The target is acylphosphatase from Lactobacillales.

Target sequence: MRKVKMNVQGRVQGVGFRYTTKMVADRLGIYGTVKNEEDGSVTIEAAGEDEQVESFIKEIKDSPSPAGRVTYLDLQDNPWMDNRTSFDVIY

Starting nanobody binder, numbered sequentially: QVQLQESGGGLVQPGGSLRLSCAASGSFDFIYNMGWYRQAPGKQREQVATIGSGGRSDYADSVKGRFTISRDNAKNTVYLQMNSLKPEDTAVYYCNARYYDLGLRERESWGQGTQVTVSS

Structure prediction before any mutation:
């Protein structure tokens, strides 16, 4: 089980980014959360099998929303992430 | 829409076992979470166990080590193996599924429930 946290910048709010991120996560079997931040960025916490997490990061970098554009992505390990059986949009 | 059909409930003595099944049918794009919830008389419905599309399971503390959830994706069916049953497990058990419909909208379906009664 690989656990990561991403902070994503670009045109990522108001463009369906969180909801399309959730759809990608659910199809890949990724657990976690996605949240808009007040500074216009999006924070993603994600957990899953190594190959699925790698695929998920790749999908996020390319923006799962056609209306979105990712210009910067910070990726770090997140070993203290809470256990989940779903991927959810939070506030 | 997804319809859920539960089976396997019944009357059993303390220490006994039951296996619940829940088959999903109907129209959907993808079911990403299935689970079992229960409601005893006079109490709120509570989560018993859930299983995600990646196969991860979560359990209520009161059933850990006694109950096992599993999923057969080919049959769109979730199972709950209930061992070492206690009177406090007496409840109506409801199946739940969270899914994307054919329009890719998030939906949730509940079964009608199956009674589990644990008594001498």
């Amino acid at each position: 089980m690989r656990k990561v946290k991403m902070n994503v910048q670009g045109r990522v709010q108001g463009v369906g980014f969180r909801y399309t991120t959730k759809m990608v996560a659910d199809r890949l079997g990724i657990y976690g959360t996605v949240k808009n931040e007040e500074d216009g960025s999006v924070t993603i916490e994600a957990a899953g099998e190594d190959e699925q997490v790698e695929s998920f990061i790749k999908e996020i970098k390319d923006s799962p929303s056609p209306a979105g554009r990712v210009t910067y992505l910070d990726l770090q390990d997140n070993p203290w992430m809470d256990n989940r059986t779903s991927f959810d949009v939070i506030y | 829409q997804v319809q859920l059909q539960e089976s396997g409930g019944g009357l059993v003595q303390p220490g006994g076992s039951l296996r619940l099944s829940c088959a999903a049918s109907g129209s959907f794009d993808f079911i990403y979470n299935m689970g079992w919830y229960r409601q005893a008389p006079g109490k709120q419905r509570e989560q018993v166990a859930t299983i995600g599309s990646g196969g991860r399971s979560d359990y209520a503390d009161s059933v850990k080590g006694r109950f096992t959830i599993s999923r057969d994706n080919a049959k769109n069916t979730v199972y709950l193996q209930m061992n070492s049953l206690k009177p406090e497990d007496t409840a109506v058990y409801y199946c739940n599924a969270r899914y994307y419909d054919l329009g890719l909208r998030e939906r949730e379906s509940w079964g009608q429930g199956t009674q589990v009664t644990v008594s001498s």

None of these binders has been made or tested; all structures and binding effects are predictions.

## Variant 1

Is Y32H/Y100F/E106K affinity-enhancing, affinity-reducing or affinity-neutral?

Result: Strongly affinity-reducing, as predicted against the starting design, our first reference. No reliable complex emerges. In the reference, binder Y32 rests against target D26, Y100 hydrogen-bonds to it, and E106 forms a salt bridge with target K22. Phenylalanine lacks the bonding hydroxyl and lysine reverses the charge; either could hurt.

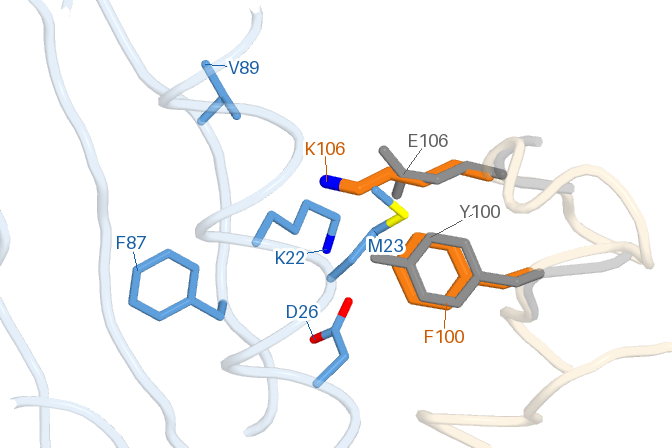
Y100F and E106K overlaid on the reference pose near target K22, M23 and D26, with old side chains gray, new ones orange and target residues blue. In every panel, a dashed line is a polar contact in that particular model; the discussion ignores those that don't recur across predictions.

## Variant 2

Does G52L/D58N/L104F lose affinity for the target?

Result: Yes, the predicted loss is large, with no dependable placement. Binder G52 and D58 had grazed target T85, and L104 had leaned on target M23. Leucine may not fit where glycine sat in CDR2.

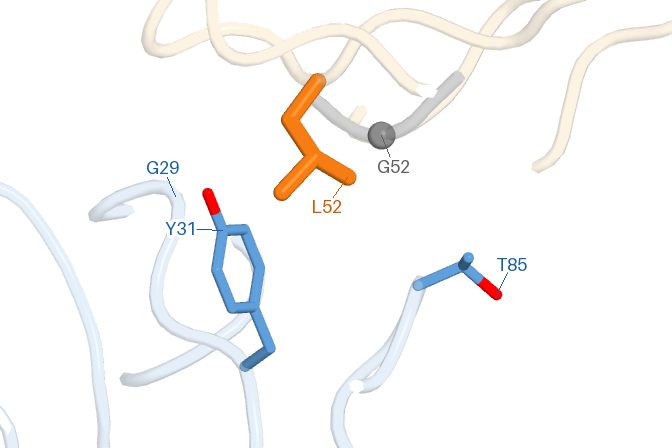
G52L near target G29, Y31 and T85.

## Variant 3

I can only afford variants that improve binding. Does N33V/L102R qualify?

Result: It doesn't; predicted binding goes down. In CDR1, binder N33 hydrogen-bonds to the side chain and backbone of target T85, whereas valine only brushes T85 and S86. Binder position 102 makes no lasting contact either way, so the lost bonds are the likelier cause.

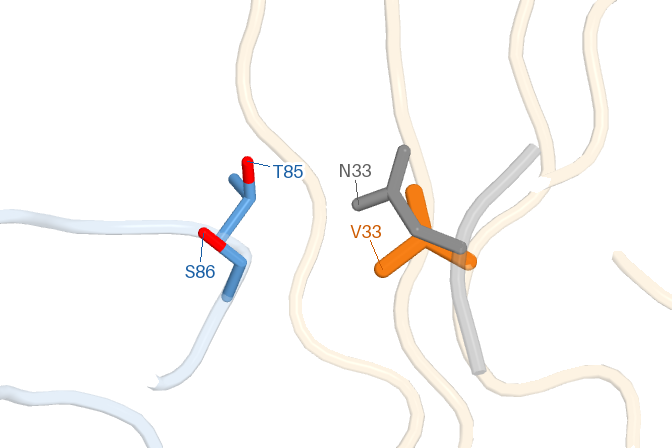
N33V beside target T85 and S86.

## Variant 4

Does G54T/L104F enhance, reduce or preserve affinity?

Result: It greatly enhances predicted affinity and becomes the reference. Binder T54 keeps glycine's backbone hydrogen bond to target Y31, adds another bond to it, and nestles against target G29 and Y31. Binder D58 gains a bond to target N83, though S53, G55 and R56 lose hydrogen bonds. Binder F104 only skims target M23 and R27, so threonine plausibly matters more.

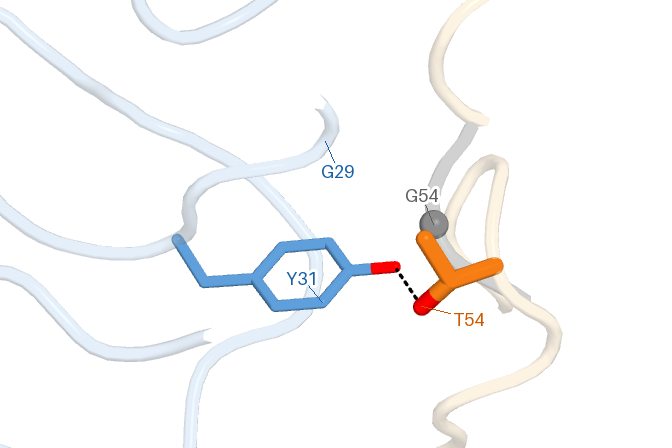
G54T beside target G29 and Y31.

## Variant 5

Does R56Y/Y100I cost affinity?

Result: Yes, predicted affinity falls sharply, and the binder cannot be reliably placed. Binder R56 had lain against target M1 and Y31 and hydrogen-bonded to N83 and the R84 backbone. Tyrosine may suit that site poorly, while isoleucine cannot reproduce binder Y100's bond to target D26.

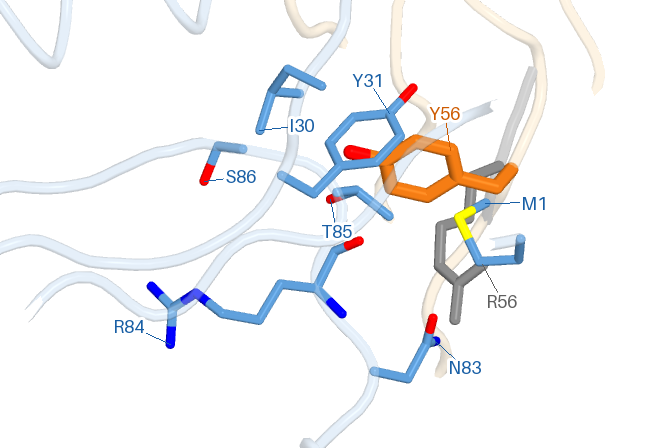
R56Y overlaid on the reference pose near target M1, Y31, N83 and R84.

## Variant 6

With a budget only for better binders, does T54K/R56N qualify?

Result: It qualifies; predicted binding goes up, making this the reference. Binder K54 retains only the G29 contact and backbone bond to Y31 on the target. Binder N56 preserves arginine's contacts with target M1, Y31, N83 and R84 and adds a backbone bond to Y31. It also removes a positive charge near target K3, which may relieve repulsion.

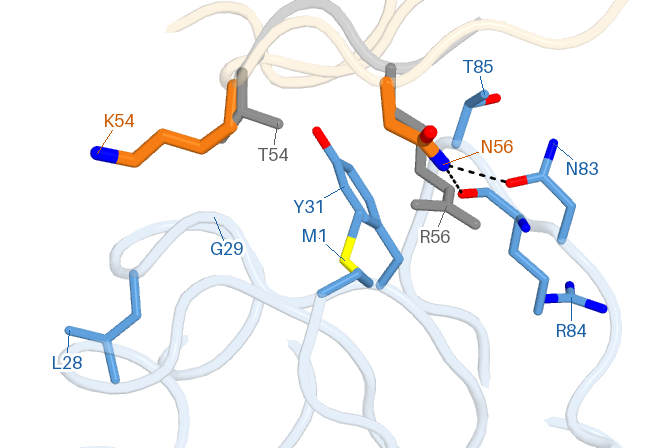
T54K and R56N among target M1, G29, Y31, N83 and R84.

## Variant 7

How is Y32H/T50I classed: enhancing, reducing or neutral?

Result: Strongly affinity-reducing in the model. Binder H32 still rests on target D26, but I50 replaces threonine's hydrogen bond to target T85 with a nonpolar contact. Binder N33 also loses a bond to T85, S57 its bond to target N83, and N56 its contact with target M1. Disruption of this polar network may explain the drop.

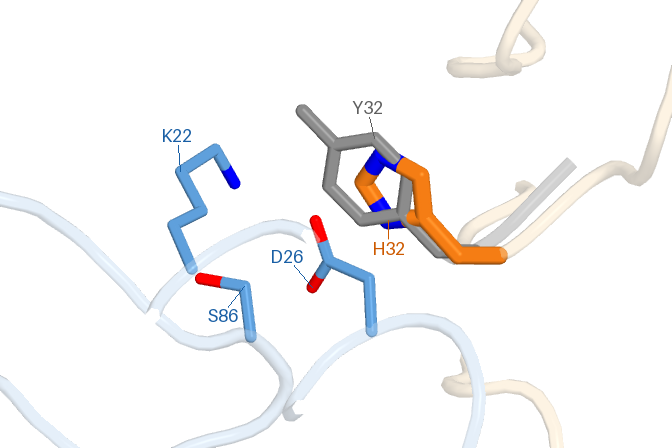
Y32H near target K22, D26 and S86.

## Variant 8

Does N56Y/R98Y lose affinity?

Result: Yes, a steep loss is predicted, without a credible complex. Binder R98, in CDR3, had formed a salt bridge with target D88 and a hydrogen bond with S86. Tyrosine lacks that charge, and at binder position 56 its ring may crowd target N83 and R84.

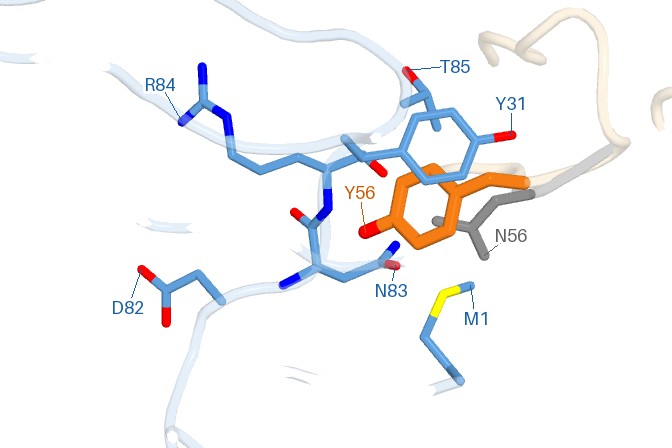
N56Y overlaid on the reference pose near target M1, Y31, N83 and R84.

## Variant 9

If only improvements are funded, does N33L/N56V/R98K qualify?

Result: It doesn't; predicted binding plunges and the placement is uncertain. Binder N33 and N56 give up amides suited to bonding with target N83 through T85. Lysine keeps binder R98's charge but may not reach both target S86 and D88.

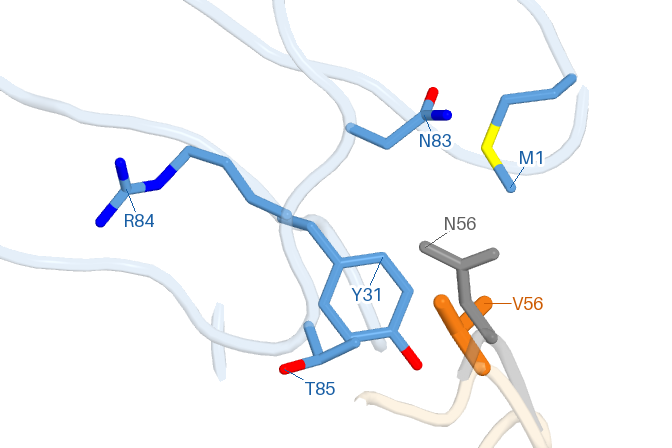
N56V near target M1, Y31, N83 and R84.

## Variant 10

Is I51N/E106D enhancing, reducing or neutral for affinity?

Result: Strongly reducing, by prediction, with no trustworthy complex. Aspartate shortens the binder side chain that pairs with target K22. Binder I51 hardly contacts target T85, but this position usually faces the nanobody core, where asparagine could unsettle CDR2.

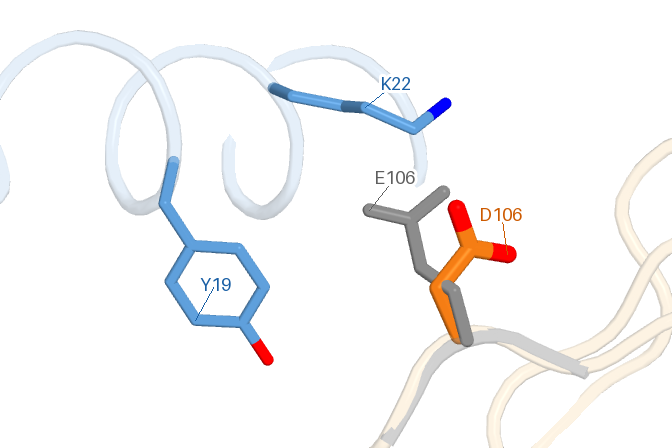
E106D overlaid on the reference pose near target Y19 and K22.

## Variant 11

Does I51V/Y100E give up affinity?

Result: Yes, predicted affinity drops heavily, and no binding mode is clear. I51V is chemically mild. Y100E removes the binder's ring from target M23 and brings a negative charge toward target D26, making it the stronger suspect.

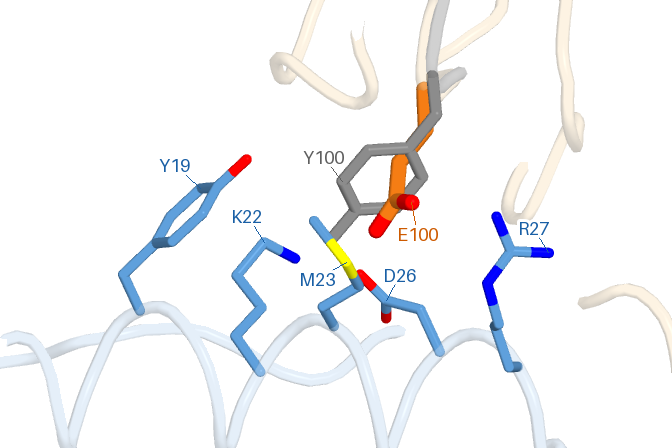
Y100E overlaid on the reference pose near target K22, M23, D26 and R27.

## Variant 12

I can pay only for tighter binding. Does R98D/F104Y qualify?

Result: It doesn't; predicted binding falls far, leaving the complex unresolved. Binder F104 had only light contact with target M23 and R27. Reversing binder R98's charge probably matters more, turning attraction to target D88 into repulsion.

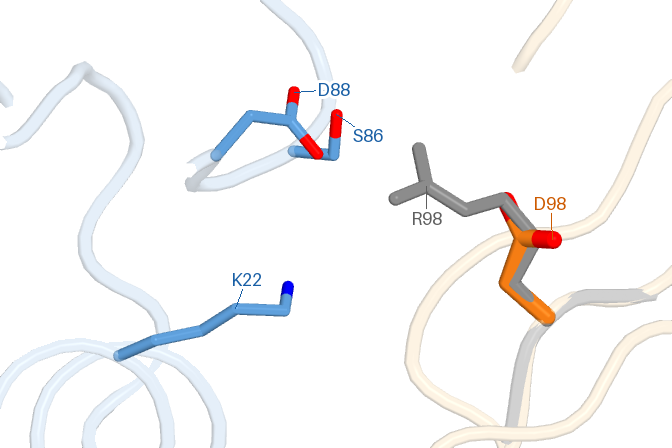
R98D overlaid on the reference pose near target K22, S86 and D88.

## Variant 13

Which describes N33D/K54G/F104G: enhancing, reducing or neutral?

Result: Strongly reducing in the prediction, with no settled orientation. Aspartate cannot donate a side-chain hydrogen bond to target T85 as binder N33 can. The glycines remove side chains near target G29 and M23 and may loosen both binder loops.

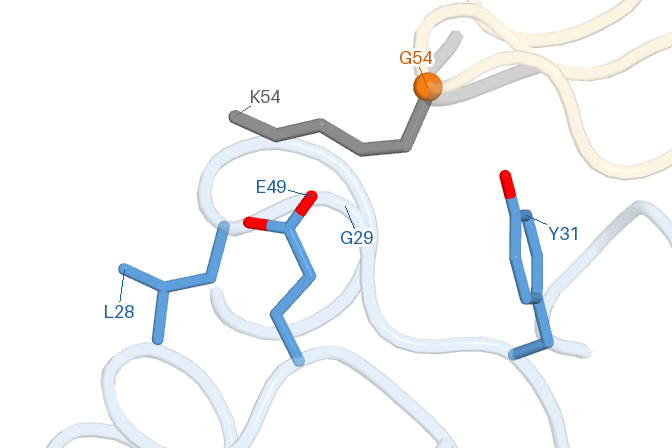
K54G overlaid on the reference pose near target G29 and Y31.

## Variant 14

Does Y32E/K54L/Y100E lose affinity?

Result: Yes, the computed loss is severe, and no convincing complex forms. Both binder tyrosines had contacted target D26, which glutamates would likely repel. Any effect of replacing binder K54 beside target G29 cannot be separated out.

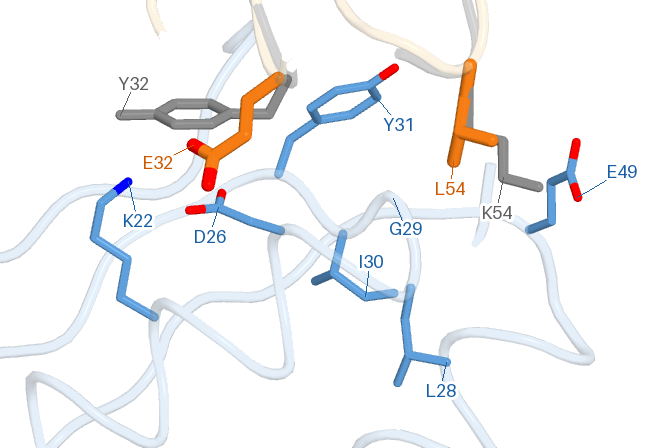
Y32E and K54L overlaid on the reference pose near target D26, G29 and Y31.

## Variant 15

On a budget reserved for gains, does D29S/S57R/E106D qualify?

Result: It qualifies; predicted binding rises, and it becomes the reference. Binder S29 gives up aspartate's salt bridge with target R27, R57 keeps the backbone bond to target N83, and D106 still pairs with target K22. New hydrogen bonds from binder Y32 to target K22 and binder G55 to target Y31 may outweigh the loss. Aspartate's acceptance here points toward I51N as variant 10's problem.

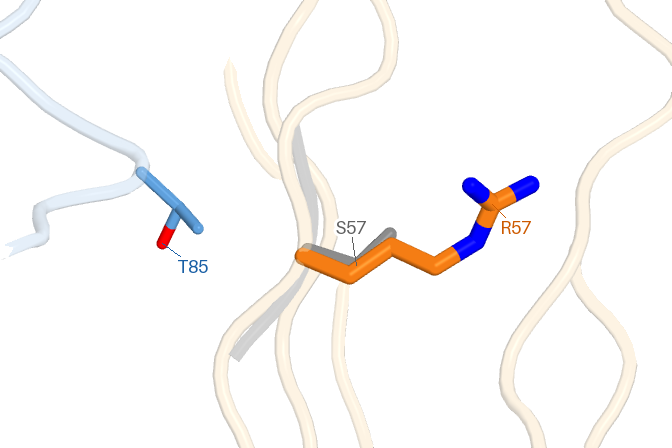
S57R near target T85.

## Variant 16

Does G52A/S53E enhance, reduce or preserve affinity?

Result: It greatly reduces predicted affinity. Both binder positions had only grazed the target around Y31. Now A52 brushes target G29, E53 forms a salt bridge with target R27, and the binder shifts. New contacts with target M23 and L28 apparently cannot offset binder F30 leaving target D26, Y32 losing its bond to target K22, and N33 losing its bond to the target T85 backbone.

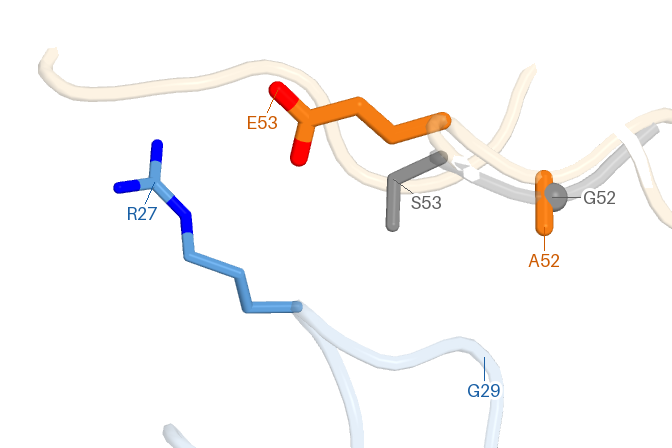
G52A and S53E near target R27 and G29, with the old binder overlaid on the new pose.

## What the target wants

The best design is variant 15, predicted to bind far better than the start: QVQLQESGGGLVQPGGSLRLSCAASGSFSFIYNMGWYRQAPGKQREQVATIGSKGNRDYADSVKGRFTISRDNAKNTVYLQMNSLKPEDTAVYYCNARYYDLGFRDRESWGQGTQVTVSS

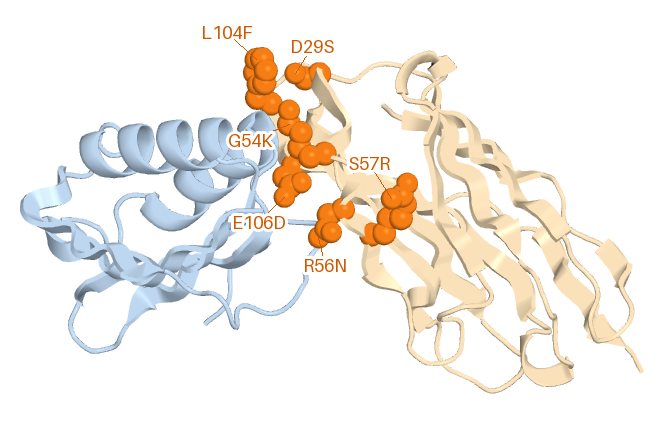
The final complex, with target pale blue, binder pale orange and side chains changed from the start as orange spheres.

Substitutions always came in groups, so individual preferences are inferred. Against the target's helix, the predictions favor binder F30, Y32 and Y100 around D26, with both tyrosines hydrogen-bonding, and an acid at binder position 106 for target K22.

Along target N83 through T85, they favor polar partners: binder N33, T50, N56 and D58. Binder R98 serves target S86 and D88. Beside target G29 and Y31, threonine or lysine at binder position 54 adds contact while keeping the backbone bond.

They disfavor acids facing target D26 or D88, nonpolar replacements for the binder's polar anchors, tyrosine at binder position 56, and enlarging binder G52. Salt bridges to target R27 appear dispensable.